User: The target is a rubrerythrin diiron-binding domain-containing protein from Candidatus Aerophobetes.

Target sequence: MQLTTASQVVNFARELEGKSAKLYEDLAQVYEENREAFLSLARENKKNKLRVQRVYTEVISDALETGFSFEGLNPEDYSIRTELIENNSYFDRIEIVTDAEEKIQEFYLEAAKQSKSFLTDISRAFEMMAKKRVERRLKLRSLQGTISCQEEDDLLREESG

Starting nanobody: QVQLQESGGGLVQAGGSLRLSCAASAADISAYAMGWYRQAPGKERAAAAAAFSDGTTFAADSVKGRFTISRDNAKNTVYLQMNSLKPEDTAVYYCAAEDYRRARALYWGQGTQVTVSS

In silico complex, binder last:
């Protein structure tokens, strides 16, 4: 089932931001060393969720919504997890959320492309949301190099001293 | 596609400073998130610092306060000022550019070796 109306696309964008926020909140509960970094990412998701809704509300009338249709976006192409996987290492979990950020970027880029000619303000908002994902992945890549004895190694290993 | 050339690496004593440069060509860096990554022996490549197109910057906790990234769009160049260097900073440092407008558009330089002696 493809998303074709502006309200469907905006609702799905808000869903993606919500799922992403939940993943970071769950990571923050598990990993003390990087808790604030994950909570900051989750707070940004919540701000993004509000911003997407605000732009839709402010610039799209009922007449435009009924007259405008996206070519189509398939939600299955942009699906992300809602829960952490219990047996994954820290490295694997960071990789999973980094891949999720890429899927969200792909969604926003495609949504921006399909709306560019008719809904310039919401298309620009989608472009900005896509840009945020690049920044968020860079932050995740800086966290992926962090050593956690609990996840990187089943046994505590003495660091060369 | 964008091409990146690092320079400024070398051998330095602990507590010293180095300045890395990354000259870009074939594309204007204003359309990219620019970053410095490093790969220490036996470790995964990790982001150390980034300069985003809106003028904001990011530094990993392990280098915050010691490393400063800056970009000069007029010279199409990105810099990493590394101060208070530690032996743990020994790594190959890579300049990277990520295109804001396309997924899977991350491009790397060849890398420059930084070695910090104790």
């Amino acid at each position: 089932m493809q998303l074709t109306t502006a309200s469907q696309v905006v609702n799905f964008a808000r869903e993606l931001e919500g799922k992403s926020a939940k993943l970071y909140e769950d990571l923050a509960q598990v990993y003390e060393e990087n808790r604030e970094a994950f909570l900051s990412l989750a707070r940004e998701n919540k701000k993004n969720k509000l911003r997407v809704q605000r732009v839709y509300t402010e610039v799209i009338s009922d007449a435009l919504e009924t007259g405008f249709s996206f070519e189509g976006l398939n939600p299955e192409d942009y699906s992300i997890r809602t829960e952490l996987i219990e047996n994954n290492s820290y490295f694997d979990r960071i990789e999973i959320v980094t891949d999720a950020e890429e899927k969200i970027q792909e969604f926003y880029l495609e949504a921006a492309k399909q709306s560019k000619s008719f809904l310039t303000d919401i298309s620009r908002a989608f472009e900005m949301m896509a840009k945020k994902r690049v920044e968020r992945r860079l932050k995740l890549r800086s966290l992926q190099g962090t050593i956690s004895c609990q996840e990187e190694d089943d046994l505590l290993r003495e660091e060369s001293g | 596609q964008v091409q990146l050339q690092e320079s400024g690496g070398g051998l330095v004593q602990a507590g010293g400073s180095l300045r890395l440069s990354c000259a870009a060509s074939a594309a204007d860096i204003s359309a990219y998130a620019m970053g410095w990554y490093r790969q220490a022996p036996g470790k995964e490549r990790a982001a150390a610092a980034a300069a985003f197109s809106d003028g904001t910057t990011f530094a990993a906790d392990s280098v915050k306060g010691r490393f400063t990234i800056s970009r000069d769009n007029a010279k199409n160049t990105v810099y990493l000022q590394m101060n208070s260097l530690k032996p743990e900073d020994t790594a190959v440092y890579y300049c990277a550019a990520e295109d804001y407008r396309r997924a899977r558009a991350l491009y790397w330089g060849q890398g420059t070796q930084v070695t910090v002696s104790s």

Reply: All structures and binding outcomes here are computed predictions rather than measurements.

User: Numbering each chain sequentially, the first variant has histidine in place of Phe58 in CDR2 and tyrosine in place of Arg101 in CDR3. Phe58 rests against target Lys139 and Ser142, while Arg101 grazes Leu109. Should predicted binding rise or fall?

Reply: Rise, most likely, and this variant becomes the reference. His58 keeps the contact with target Lys139 and hydrogen-bonds to Ser142. Tyr101 lies against target Glu127 and Lys131, hydrogen-bonding to the lysine. Either mutation could account for the gain.

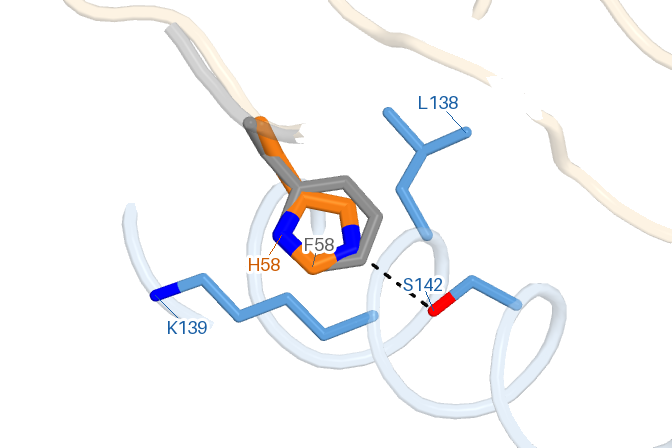
Histidine in place of Phe58, with the old side chain gray, the new one orange, and target Leu138, Lys139 and Ser142 blue. Each close-up shows one of several predicted models, with close polar atoms joined by dashes; a bond that most other predictions lack is treated as absent in the text.

User: In CDR2, Phe52 sits against target Glu135 and Leu138. Does asparagine in its place undermine the reference?

Reply: Yes, predicted binding falls sharply. Asn52 reaches only Glu135, and binder Ala47 and His58 lose their hydrogen bonds to the target. A small polar side chain probably cannot cover the leucine as the ring does.

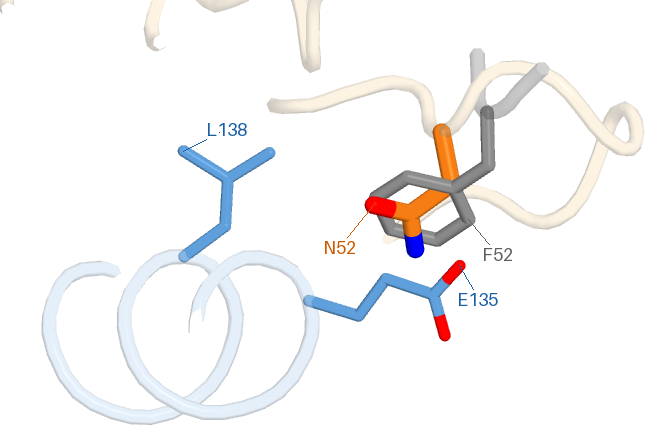
Asparagine in place of Phe52, beside target Glu135 and Leu138.

User: Would leucine in place of Glu98 and glutamate in place of Leu106, both in CDR3, mature affinity? Glu98 touches target Val134 and forms a salt bridge with Arg137; Leu106 has no stable contact.

Reply: No, predicted affinity erodes badly, and the variant has no reliable modelled placement. Losing the salt bridge is a plausible cause, though this pair cannot assign blame.

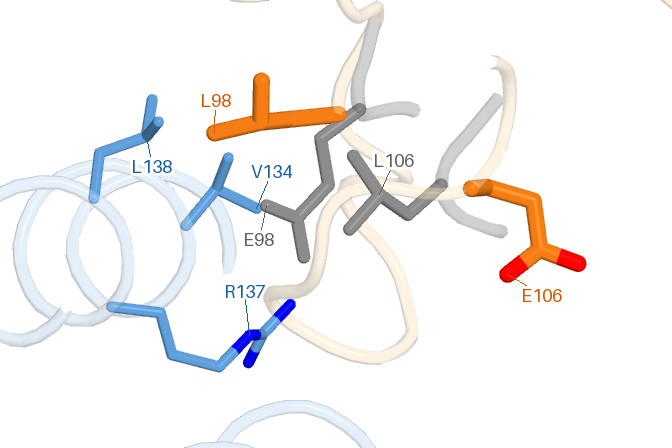
Leucine in place of Glu98 and glutamate in place of Leu106, overlaid on the reference pose near target Val134, Arg137 and Leu138.

User: Tyr100 in CDR3 leans on target Lys131 and Val134. Would phenylalanine in its place be expected to raise or lower binding?

Reply: Lower it, most likely. Phe100 keeps both contacts and adds target Glu135, but binder Glu44 leaves target Phe91, and binder Ala47 loses its backbone hydrogen bond to target Arg141. The local contacts do not explain why the hydroxyl matters.

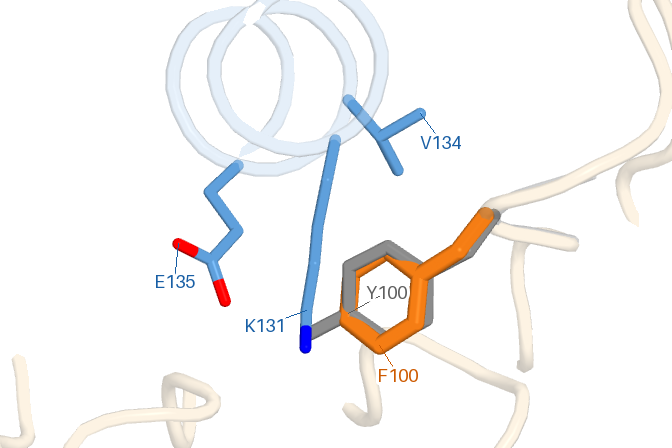
Phenylalanine in place of Tyr100, beside target Lys131, Val134 and Glu135.

User: Does histidine in place of Arg102, a CDR3 residue that just brushes target Gln105 and Leu109, undermine the reference?

Reply: No, it keeps pace in the predictions, though it is not carried forward. His102 brushes the same residues, suggesting that neither side chain contributes much.

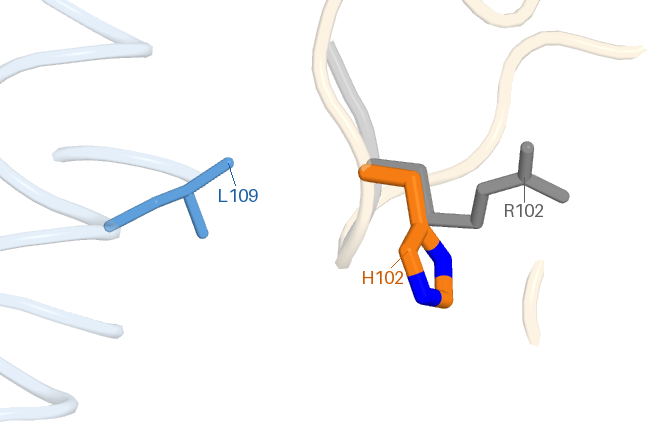
Histidine in place of Arg102, near target Leu109.

User: Would leucine in place of Glu98 alone be affinity-maturing, given that glutamate's contacts with target Val134 and Arg137?

Reply: No, predicted affinity drops steeply, again without a dependable pose. This mutation is therefore damaging even with binder Leu106 intact, probably because leucine cannot pair with the target arginine's positive charge.

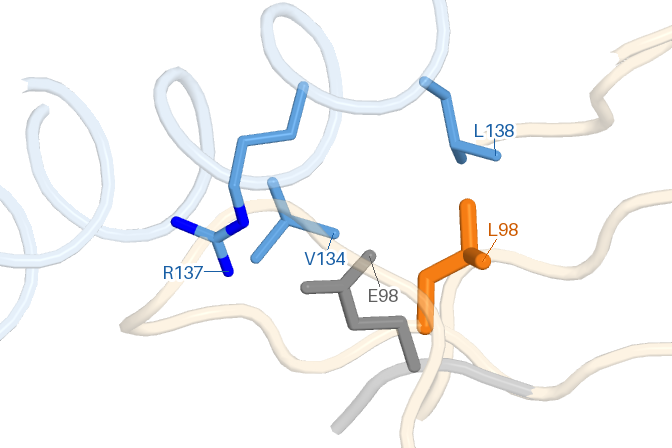
Leucine in place of Glu98, overlaid on the reference pose near target Val134, Arg137 and Leu138.

User: Arg104 in CDR3 forms salt bridges with target Glu102 and Glu106, makes a backbone hydrogen bond to Glu102, and sits near target Lys103. Would glycine in its place raise or lower predicted binding?

Reply: Raise it, most likely, so Gly104 joins His58 and Tyr101 in the reference. Glycine only skims target Glu102, Gln105 and Arg137, but Gln105 gains a backbone hydrogen bond from binder Tyr100 and a contact with binder Ala103. Removing bulk and repulsion from Lys103 may let the loop settle better, outweighing the lost salt bridges.

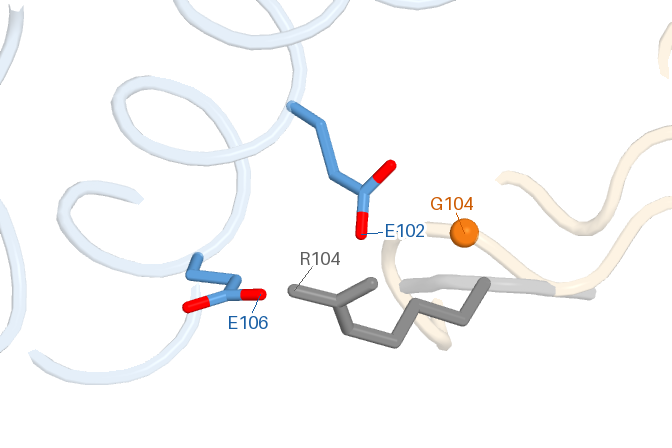
Glycine in place of Arg104, near target Glu102 and Glu106.

User: Does lysine in place of Phe52, the ring against target Glu135 and Leu138, undermine this new reference?

Reply: Yes, severely, by prediction. Lys52 forms a salt bridge with Glu135 but leaves Leu138. Binder framework residue Tyr37 also leaves that leucine, and both Tyr37 and Ala47 lose hydrogen bonds to target Arg141. A charge pair apparently cannot replace the hydrophobic packing.

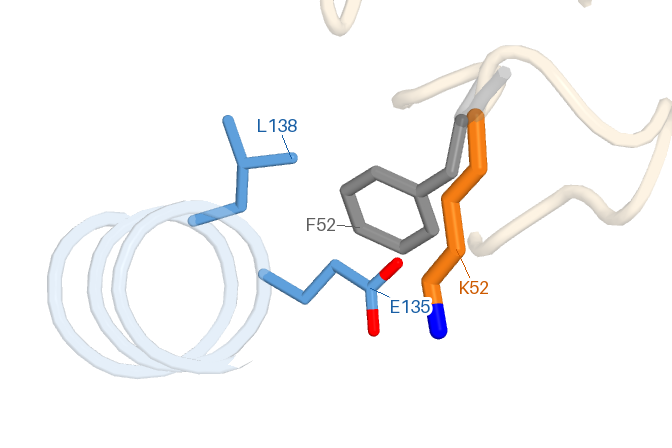
Lysine in place of Phe52, beside target Glu135 and Leu138.

User: Would leucine in place of Tyr100 with asparagine in place of Tyr101 mature affinity? Tyr100 contacts target Gln105, Lys131 and Val134, and Tyr101 meets Glu127 and Lys131.

Reply: No, expected affinity is far lower. Leu100 still touches Lys131 and Val134 but lacks the backbone hydrogen bond to Gln105, and Asn101 merely grazes target Leu109. From this variant alone, either loss could be responsible.

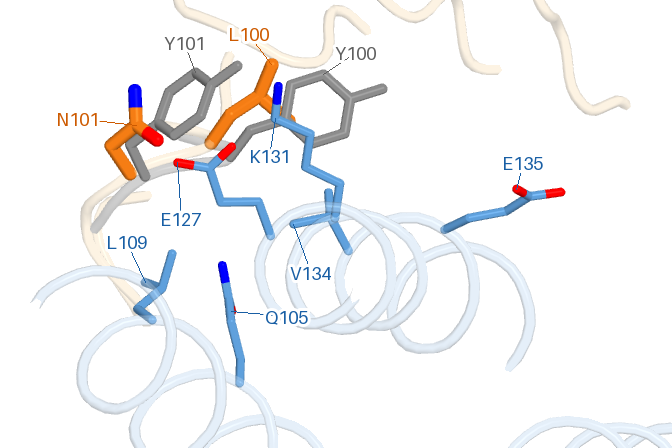
Leucine in place of Tyr100 and asparagine in place of Tyr101, near target Gln105, Glu127, Lys131 and Val134.

User: With only asparagine in place of Tyr101, the partner of target Glu127 and Lys131, should predicted binding rise or fall?

Reply: Neither; it likely stays about the same, and the reference keeps Tyr101. Asn101 trades those contacts for a light touch on target Leu109, and binder Tyr37 loses its hydrogen bond to target Arg141. These interactions seem dispensable, which points to Leu100 as the main problem in the preceding pair.

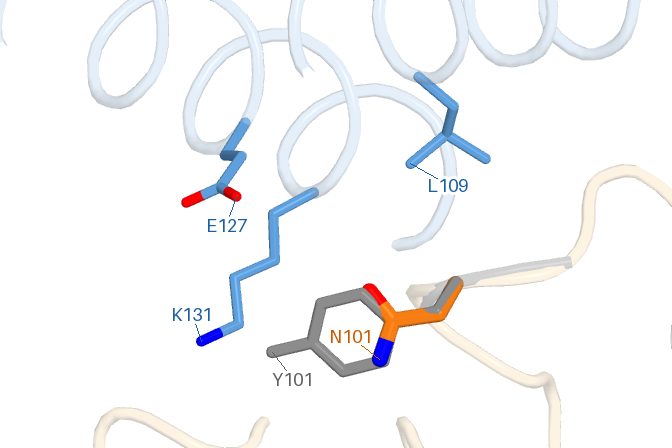
Asparagine in place of Tyr101, near target Leu109, Glu127 and Lys131.

User: Do tryptophan in place of Asp54 in CDR2 and valine in place of Gly104 undermine the reference? Asp54 sits near the like-charged target Glu135, while Gly104 skims Glu102, Gln105 and Arg137.

Reply: Yes, modelled binding is much weaker. Trp54 meets target Lys131 and Lys132 and hydrogen-bonds to Glu135, while Val104 touches Glu102. However, binder framework residues Tyr37, Glu44 and Ala47 each lose an interaction. Added bulk at either position may push the framework out of place.

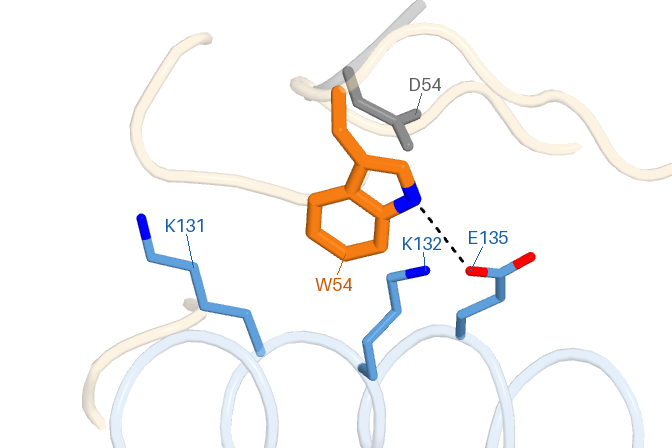
Tryptophan in place of Asp54, beside target Lys131, Lys132 and Glu135.

User: Would aspartate in place of Ala31 in CDR1 and glycine in place of Ala105 in CDR3 be affinity-maturing? Neither alanine consistently touches the target.

Reply: No, predicted affinity stays essentially flat, and both alanines are retained. The new residues also make no lasting contact, which probably explains the tolerance.

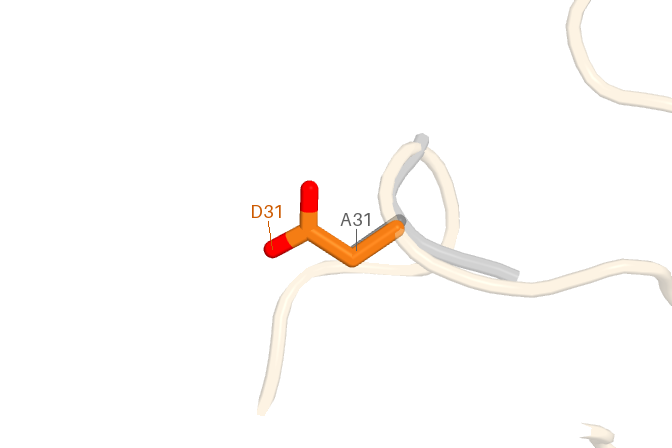
Aspartate in place of Ala31, with no target residue close enough to draw.

User: Take valine in place of Glu98 and lysine in place of Tyr100. Glu98 now pairs with target Arg137 and Arg141, Tyr100 contacts Gln105 and Lys131, and both touch Val134. Is binding expected to rise or fall?

Reply: Fall, most likely by a wide margin, and no trustworthy pose emerges. Removing an acid and adding a base beside positive target residues is probably unfavorable, though the two effects are not separated.

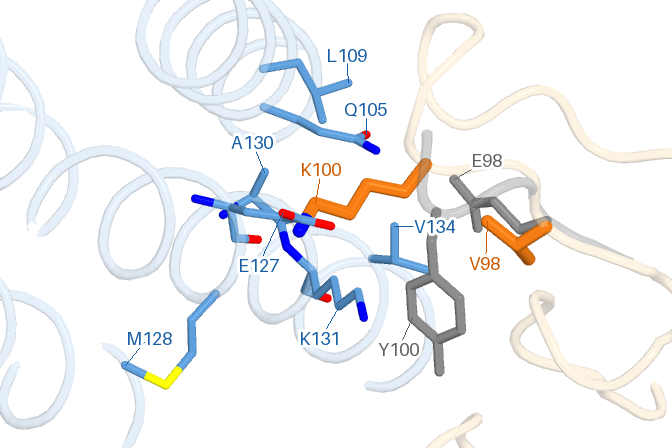
Valine in place of Glu98 and lysine in place of Tyr100, overlaid on the reference pose near target Gln105, Lys131 and Val134.

User: Ala103 in CDR3 nestles against target Gln105 and Glu106. Does glycine in its place undermine the reference?

Reply: Yes, predicted binding weakens. Gly103 makes only glancing contact with those residues and with target Glu102 and Leu109. The methyl group probably supplies useful packing, and a glycine next to binder Gly104 may also make the loop too flexible.

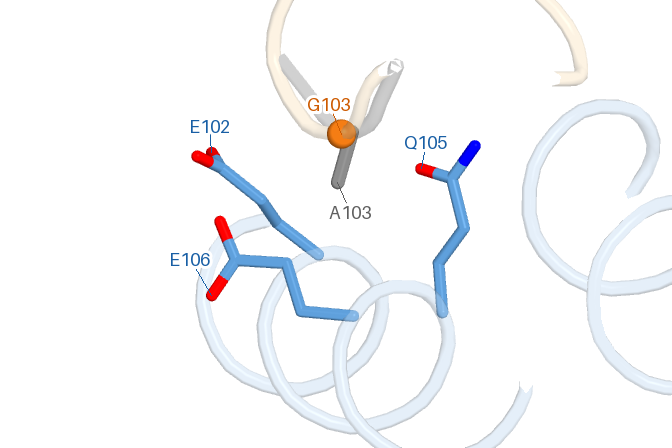
Glycine in place of Ala103, near target Glu102, Gln105 and Glu106.

User: Would arginine in place of Phe52 and proline in place of Leu106 mature affinity? Phe52 covers target Glu135 and Leu138, and Leu106 now grazes Arg141.

Reply: No, computed affinity erodes greatly. Arg52 keeps only Glu135, while Pro106 still grazes Arg141. Binder Ala33 reaches target Leu138 and binder Gly104 hydrogen-bonds to target Glu102, but framework Tyr37 leaves Leu138 and, like Ala47, loses its bond to Arg141. This resembles the other Phe52 replacements, although proline may contribute.

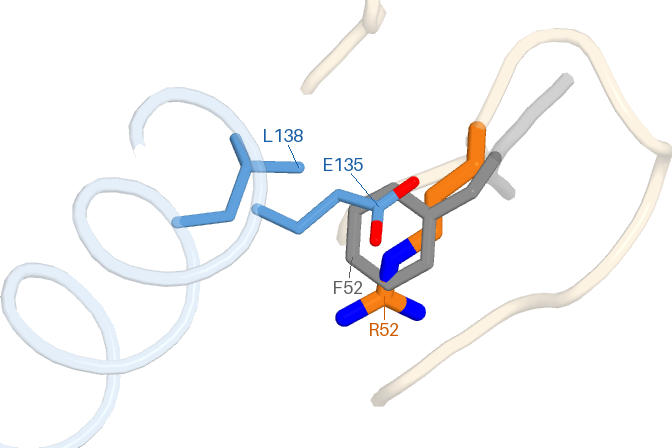
Arginine in place of Phe52, beside target Glu135 and Leu138.

User: Which design is best overall, and what does this target want?

Reply: The best carries histidine in place of Phe58, tyrosine in place of Arg101 and glycine in place of Arg104. It is predicted to bind far better than the starting nanobody, with a confidently modelled interface.

Final nanobody: QVQLQESGGGLVQAGGSLRLSCAASAADISAYAMGWYRQAPGKERAAAAAAFSDGTTHAADSVKGRFTISRDNAKNTVYLQMNSLKPEDTAVYYCAAEDYYRAGALYWGQGTQVTVSS

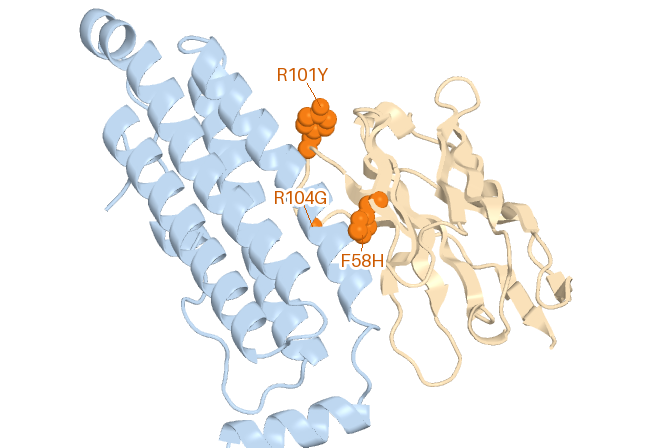
The final complex, with the target pale blue, the binder pale orange and the side chains changed from the start as orange spheres.

On this largely helical site, the predictions favor an acid at binder position 98, facing target Arg137 and Arg141, and a hydrophobic ring at 52, covering target Leu138 alongside binder Tyr37 and Ala50. At 100, against target Lys131 and Val134, they prefer tyrosine even to phenylalanine. Near target Gln105, they favor alanine at 103 and glycine at 104. His58 and Tyr101 help as a pair, although position 101 also tolerates asparagine.

They argue against a nonpolar residue at 98, a polar or charged one at 52, and removing the methyl group at 103. They also disfavor buying new loop contacts at the cost of the framework's fit against target Phe91, Leu138 and Arg141.